Editing a minibinder against a lipocalin-like protein

The target, a lipocalin-like domain-containing protein from Pseudomonadota, posed a mixed chemical problem. Its site combined strands bearing charged and aliphatic side chains with loops rich in proline and glycine, so a helical binder had to accommodate charges, nonpolar patches and exposed backbone together. All structures and effects on binding were computed, and none was measured.

Target sequence: MKHLTGVMLAMLAGAAAPATAAADGFPLQGTWTLVAADKILPGGERARDYGEAPKGRLIVDGDGRYSLQILKSERLRFATGSKADGSVDEFQSAVMGSSTHYGTIEIDRGNDLLVFSIEGSSFPNWEGTVQKREYEIDGARLSYRVPPRADGSIPISVWRRVD

Starting binder, 93 residues: GVDEAIKQALLAKKKTGDPAPDVYATHARYLKLPLEDGNYDKKNVVAVYNVLVKSALAWLAKNGKKVPEFAEAFKAYKAEYDPKVAKIEKELQ

The predicted pose of the binder on its target:
């Protein structure tokens, strides 16, 4: 079977990738829409982390390459209309209200971890780092815990697969 | 060690119904993994450890008699990790 639809030498130039890659390929492959971007506080309470109605997209290919973004619903628009010319609050709102990064995800099934190798990130301190995120997946729903922040809060992201 | 502290924190959550020990277990698990891999943000490790110690000790001051195994395990964990985190903190100087 592996060589049947796989690339034979003669087929290297012409064949579309086998359609079965999505079904038999990387388990997280697909497009995901953000359901929740919350945090667990040190006392155990759950709170919103990206406002009332955050937006987000996670795209993962068959090799585990991913692109992720989360946007807080309540971000300040810049009064000047110029990205280079904002108040401290406007810059802080734009920075604190967004998270985007890309790289590669691997699954460590033995430890129930997603291993994010972060290549590029809106928060520069994450570039070139590896984050191990405890996760649960249930059908078309994925949730994971992000490493704790300096204040001890634990970010949680919940994603729904887009058909 | 750290594994016993994590185990006893999760048992403390179950015994008391309080979600706070679940956070302590997550913090301890986080601190274990980066230190083993050697690829970590030193400032964040120090900050998270300080929050873990402060919050767990405060919780144990109120609840430790109910969960003596967690109190004992956390004491041992702290004794093990204090010098590790102090070394990292000194490297940041």

The first variant, T26Y/R29F, edited binder helix 2. Thr26 had hydrogen-bonded to target Arg145 and touched Ile154, while Arg29 formed a salt bridge with target Glu134. The pair was predicted to improve binding and became the incumbent. Tyr26 lay against target Arg145, Pro148 and Ile154 and hydrogen-bonded to the backbone of Arg145 and Val146; Phe29 met target Leu113. Broader nonpolar contact probably outweighed the lost salt bridge.

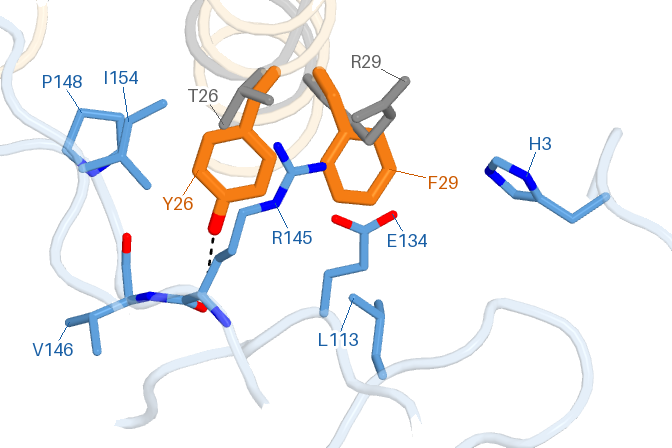
T26Y/R29F near target Leu113, Glu134, Arg145 and Pro148, with old side chains gray, new ones orange and target residues blue. The close-ups each come from a single predicted structure, whose polar contacts are dashed; the text goes by what most predictions agree on, which may be fewer bonds.

L11R/F29R changed a helix 1 leucine with no lasting target contact and the phenylalanine beside target Leu113. Predicted binding was essentially unchanged, and the incumbent stayed. Arg11 made no steady contact. Arg29 regained target Glu134 but sat near the positive Arg145, perhaps offsetting that attraction.

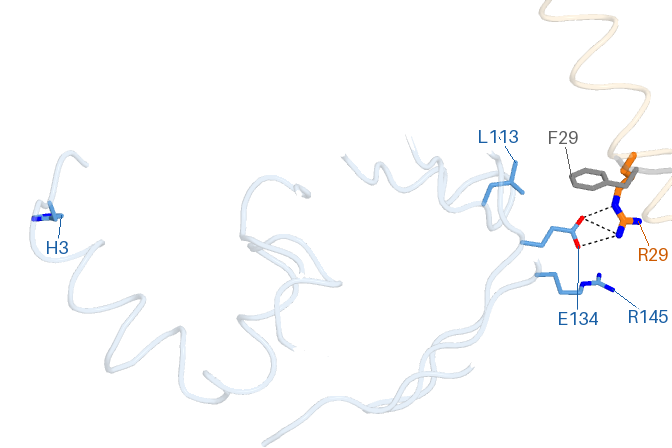
F29R with target Leu113, Glu134 and Arg145.

V23M/Y26L replaced the valine touching target Pro42 and Ile154, along with the tyrosine. Expected affinity fell sharply. The binder shifted: Met23 also reached target Ile40, while Leu26 lacked the Pro148 contact and backbone hydrogen bonds. Either crowding at 23 or losing the ring could have been responsible.

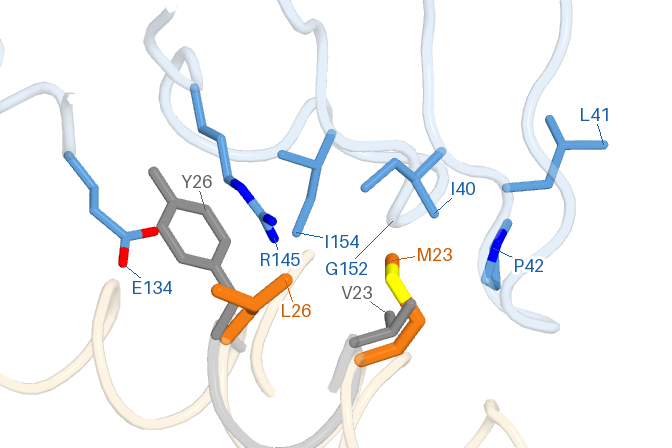
V23M/Y26L with target Ile40, Pro42, Arg145 and Ile154.

In Y30V/D37E/A47G, the old residues had contacted target Pro147 and Pro148, Lys132, and Ala150, respectively. This variant was predicted to impair binding. Glu37 preserved the salt bridge, but Val30 reached only Pro148 and Gly47 scarcely met Ala150. Binder Asn44 lost its hydrogen bonds to the same loop, a loss that new contacts from binder Tyr40 apparently did not offset.

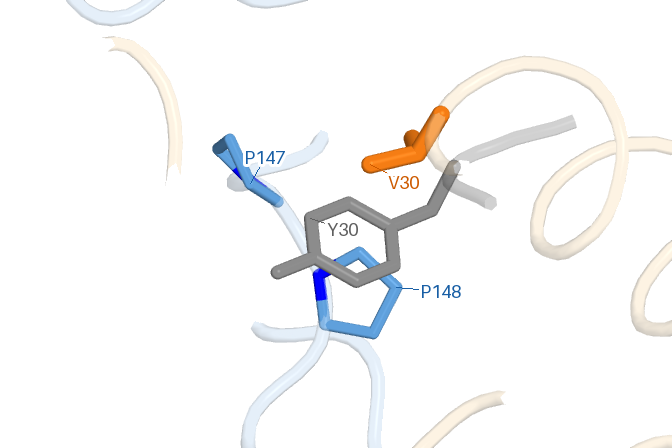
Y30V with target Pro147 and Pro148.

Y26P/Y30S/V48G replaced both tyrosines and a helix 3 valine, all touching target Pro148. A large reduction in affinity was expected, and no reliable binding arrangement emerged. Smaller side chains presumably left that proline uncovered, and Pro26 may have distorted the helix.

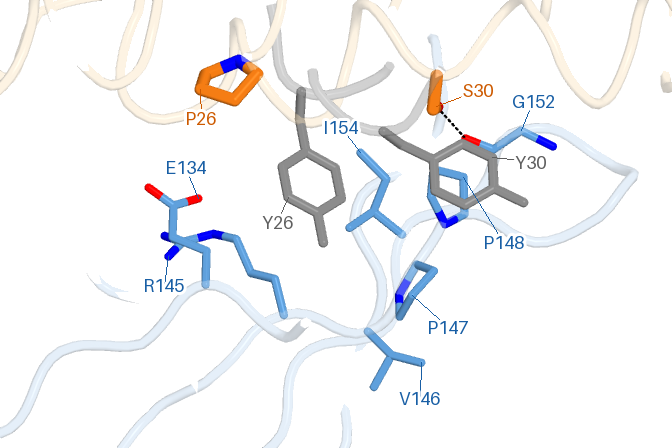
Y26P/Y30S with target Arg145, Pro147 and Pro148.

V23L/Y26G again edited the neighbors of target Ile154. It was predicted to impair binding severely. In the shifted complex, Leu23 extended to target Ile40, Gly26 made no stable contact, and binder Ala20 left target Gly43. Glycine probably cost both contact surface and helix stability.

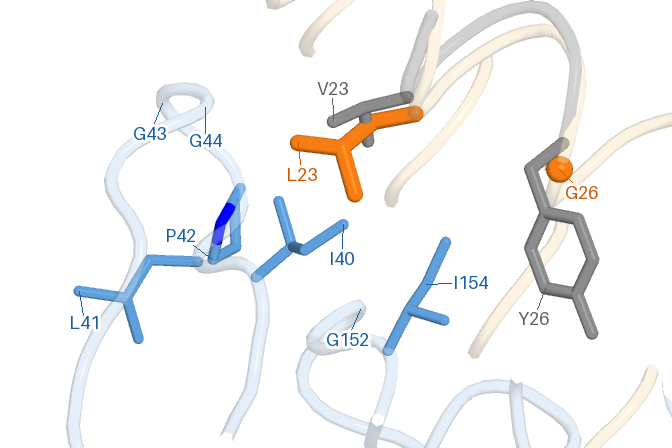
V23L/Y26G with target Ile40, Pro42 and Ile154.

D3F/D22N changed Asp3, which had no steady target partner, and Asp22, which paired with target Arg145. Predicted binding was greatly impaired. The binder moved, and neither new residue held a contact. Losing the salt bridge may have mattered in this background, although an effect of Phe3 could not be excluded.

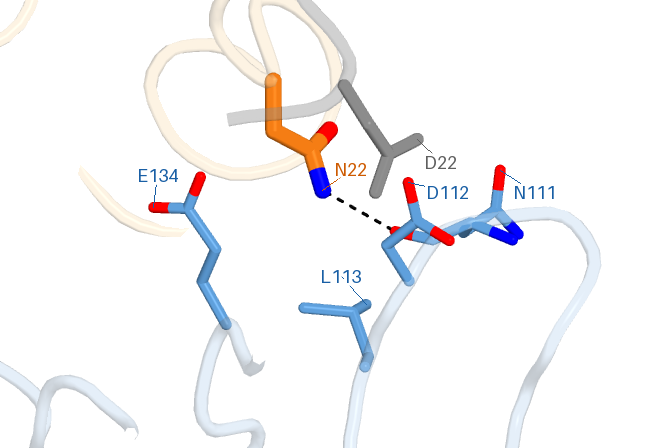
D22N with target Asn111, Asp112, Leu113 and Glu134, the old binder laid onto the new pose.

N39I/N44W altered a loop asparagine grazing target Val130 and a helix 3 asparagine hydrogen-bonded to the backbone of target Pro148 and Ala150. The edits were expected to reduce affinity. Ile39 found no partner. Trp44 leaned on both loop residues but bonded only to Pro148, and its bulk may have caused the shift that separated binder Phe29 and Val48 from the target.

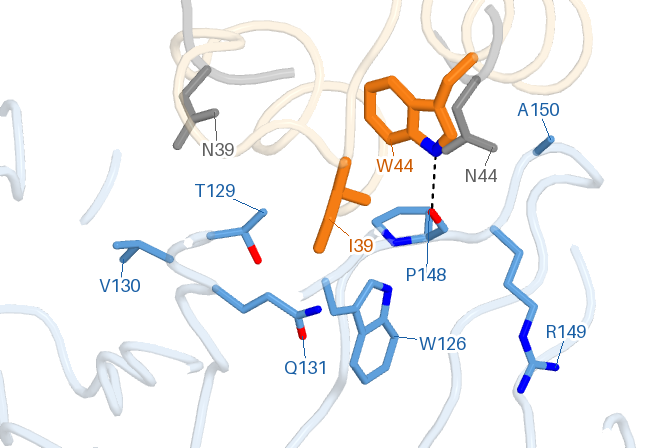
N39I/N44W with target Val130, Pro148 and Ala150.

Y26V/F29L/V48Y replaced the rings at target Arg145 and Leu113 and the valine at target Pro148. The prediction was for much weaker binding. Without a dependable modelled complex, the cause remained uncertain; valine may have been too short at 26, or tyrosine too bulky at 48.

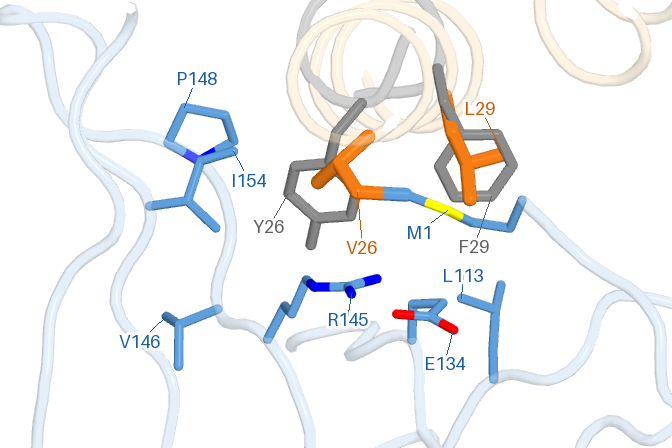
Y26V/F29L with target Leu113, Arg145 and Pro148.

H27R/Y30I edited the tyrosine over the target's adjacent prolines and a histidine that touched target Pro148, Gly152 and Ile154, hydrogen-bonding to the Gly152 backbone. Expected affinity dropped steeply, and the binder could not be placed with confidence. A long, charged arginine plausibly fitted poorly where the compact ring had been, though Ile30 may have contributed.

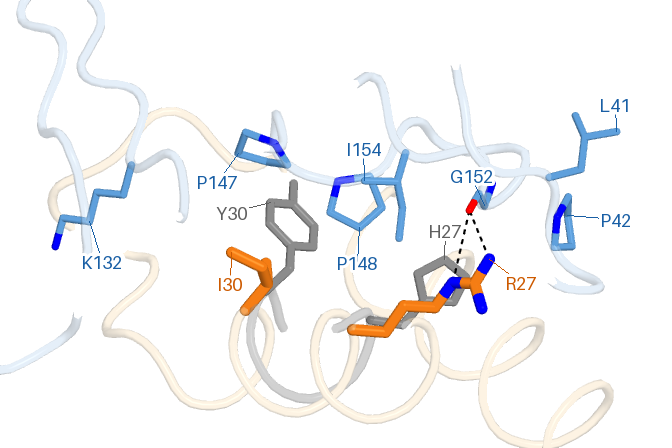
H27R/Y30I with target Pro147, Pro148, Gly152 and Ile154.

F29R/L33M/P34Q changed Phe29 at target Leu113, Leu33 brushing target Leu113 and Lys132, and Pro34, which lacked steady contacts. The combination was expected to enhance affinity and became the incumbent. Arg29 paired with target Glu134, which Tyr26 now also touched; Met33 remained marginal and Gln34 unengaged. Since the earlier F29R variant had been neutral, these contacts did not explain the gain. Removing a proline may have steadied helix 2.

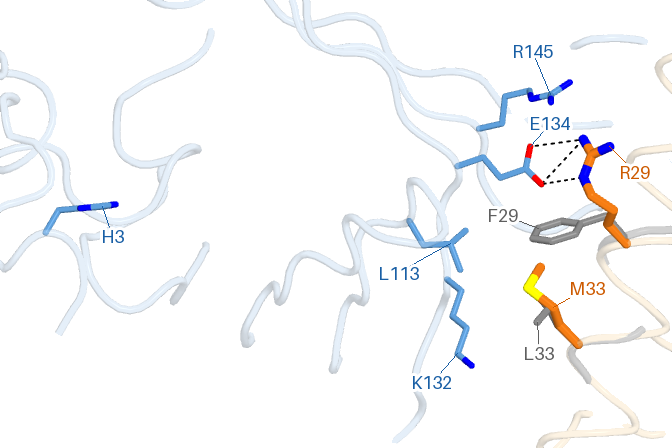
F29R/L33M with target Leu113, Lys132, Glu134 and Arg145.

D22K/Y24L/Y26W replaced Asp22, by now without a steady partner, Tyr24, which skimmed target Pro42, and Tyr26 at target Arg145. No appreciable change in binding was predicted, so the incumbent remained. Lys22 and Leu24 held no contacts. Trp26 covered target Ile40, Arg145 and Ile154 without the backbone hydrogen bonds, suggesting that another large ring could substitute and that Asp22 was dispensable here.

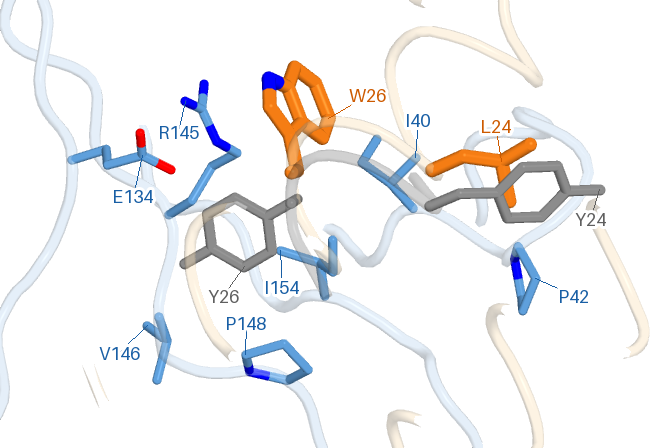
Y24L/Y26W with target Ile40, Pro42, Arg145 and Ile154.

H27L/V51I edited the histidine bonded to target Gly152 and the helix 3 valine against target Pro42, Asp151 and Gly152. It was predicted to impair binding greatly. Ile51 kept the valine's partners, whereas Leu27 retained Pro148 and Ile154 but lost Gly152. Binder Asn44 also lost its bond to target Pro148. The missing polar anchors were a likely cause, though V51I was not tested alone.

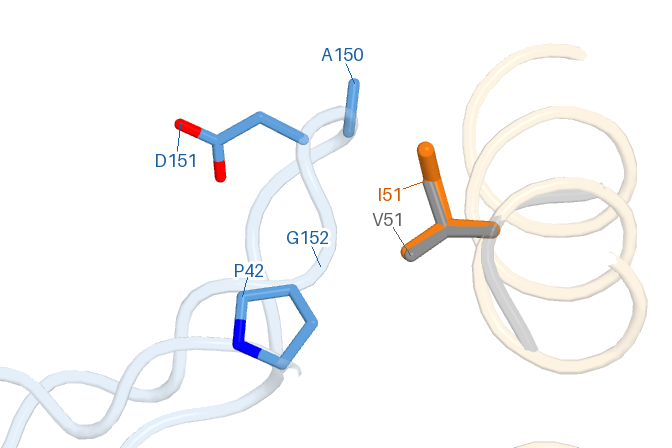
V51I with target Pro42, Asp151 and Gly152.

A28M/Y30Q changed an alanine with no steady target contact and the tyrosine on target Pro147 and Pro148. Predicted binding improved, making this the incumbent. Met28 stayed unengaged. Gln30 kept both prolines and hydrogen-bonded to the target Lys132 backbone. Binder Met33 settled onto target Leu113 and Lys132, and binder Asn39 formed a backbone hydrogen bond with target Val130. These gains seemingly outweighed contacts lost by Val23 and Val51, although neither edit was isolated.

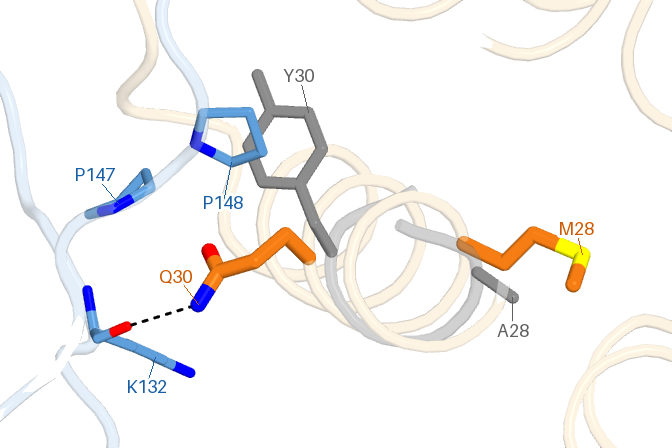
A28M/Y30Q with target Lys132, Pro147 and Pro148.

V23L/D41S replaced the valine on target Pro42 and a loop aspartate hydrogen-bonded to target Asn125. The pair was expected to reduce affinity greatly. Ser41 lost its partner, Leu23 moved to target Ile40, and binder Pro19 and Ala20 left target Gly44 and Gly43. Although the Asp22 salt bridge returned, the longer leucine may have pried helix 2 from this loop.

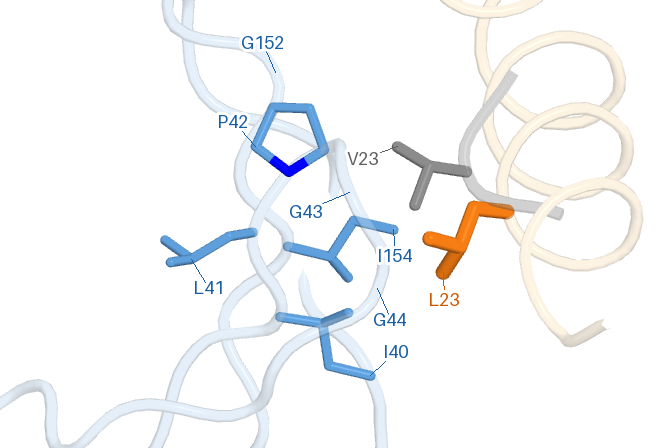
V23L with target Ile40, Pro42, Gly43 and Gly44.

N39V/D41E edited the binder loop residues bonded to target Val130 and Asn125. Expected affinity held about level, and the incumbent was kept. Val39 touched target Thr129 and Val130, and Glu41 rested against Asn125. This packing may have compensated for the lost hydrogen bonds.

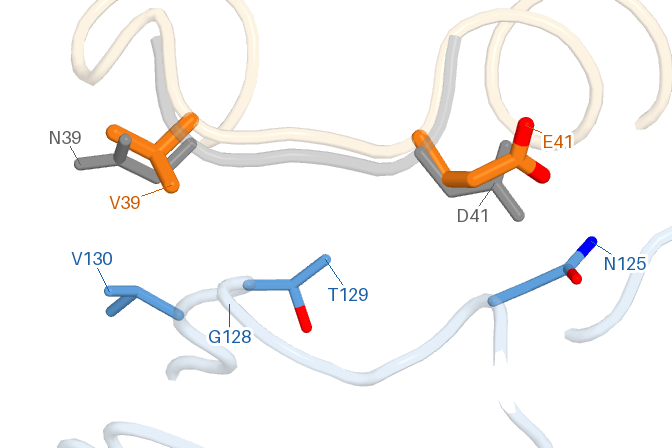
N39V/D41E with target Asn125, Thr129 and Val130.

Y26F/N39L changed the tyrosine bonded to the target Arg145 and Val146 backbone and the asparagine at target Val130. Binding was predicted to stay much the same, leaving the incumbent in place. Phe26 preserved the packing without those bonds, suggesting that the ring mattered more than the hydroxyl. Leu39 kept the backbone hydrogen bond, which needed no particular side chain.

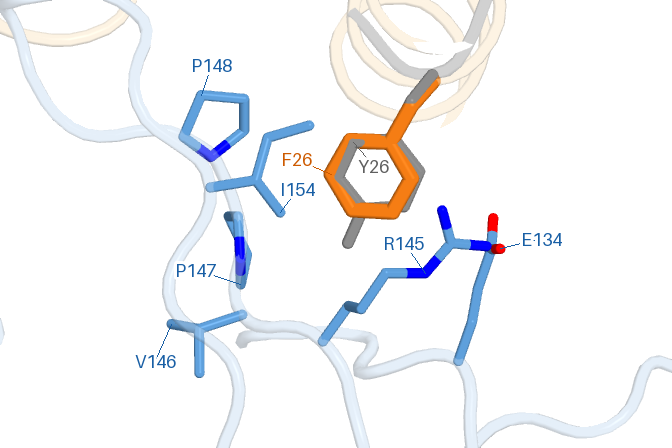
Y26F with target Glu134, Arg145, Val146, Pro148 and Ile154.

The best design carried T26Y/A28M/Y30Q/L33M/P34Q, with Arg29 restored. It was predicted to bind far better than the start, through a confidently modelled interface.

Final binder: GVDEAIKQALLAKKKTGDPAPDVYAYHMRQLKMQLEDGNYDKKNVVAVYNVLVKSALAWLAKNGKKVPEFAEAFKAYKAEYDPKVAKIEKELQ

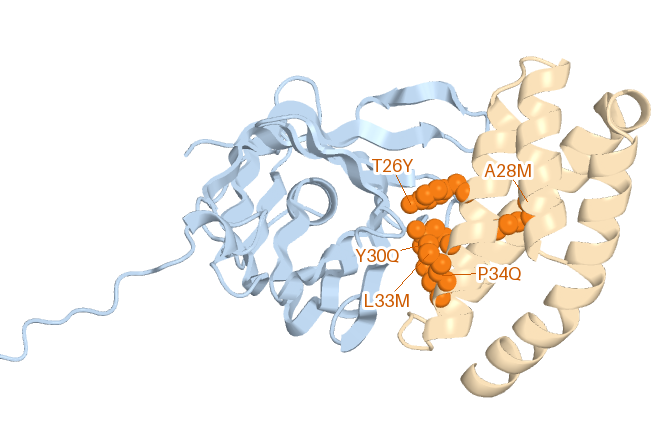
The final complex, with the target pale blue, the binder pale orange and side chains differing from the start as orange spheres.

The predictions favored a binder whose helices 2 and 3 enclosed the target loop from Pro147 to Gly152. They favored an aromatic ring at binder position 26 against target Arg145 and Ile154, histidine at 27 to bond with the Gly152 backbone, and asparagine at 44 for the Pro148 and Ala150 backbone. Glutamine at 30 suited both the prolines and the Lys132 backbone, with methionine at 33 beside Leu113. Compact side chains at 23, 47, 48 and 51 completed the fit, while 29 accepted arginine or phenylalanine and 39 was permissive.

Because edits came in groups, the warnings were inferences. The predictions disfavored nonaromatic residues at 26, longer side chains at 23, replacing His27, short or β-branched residues at 30, and bulk at 44.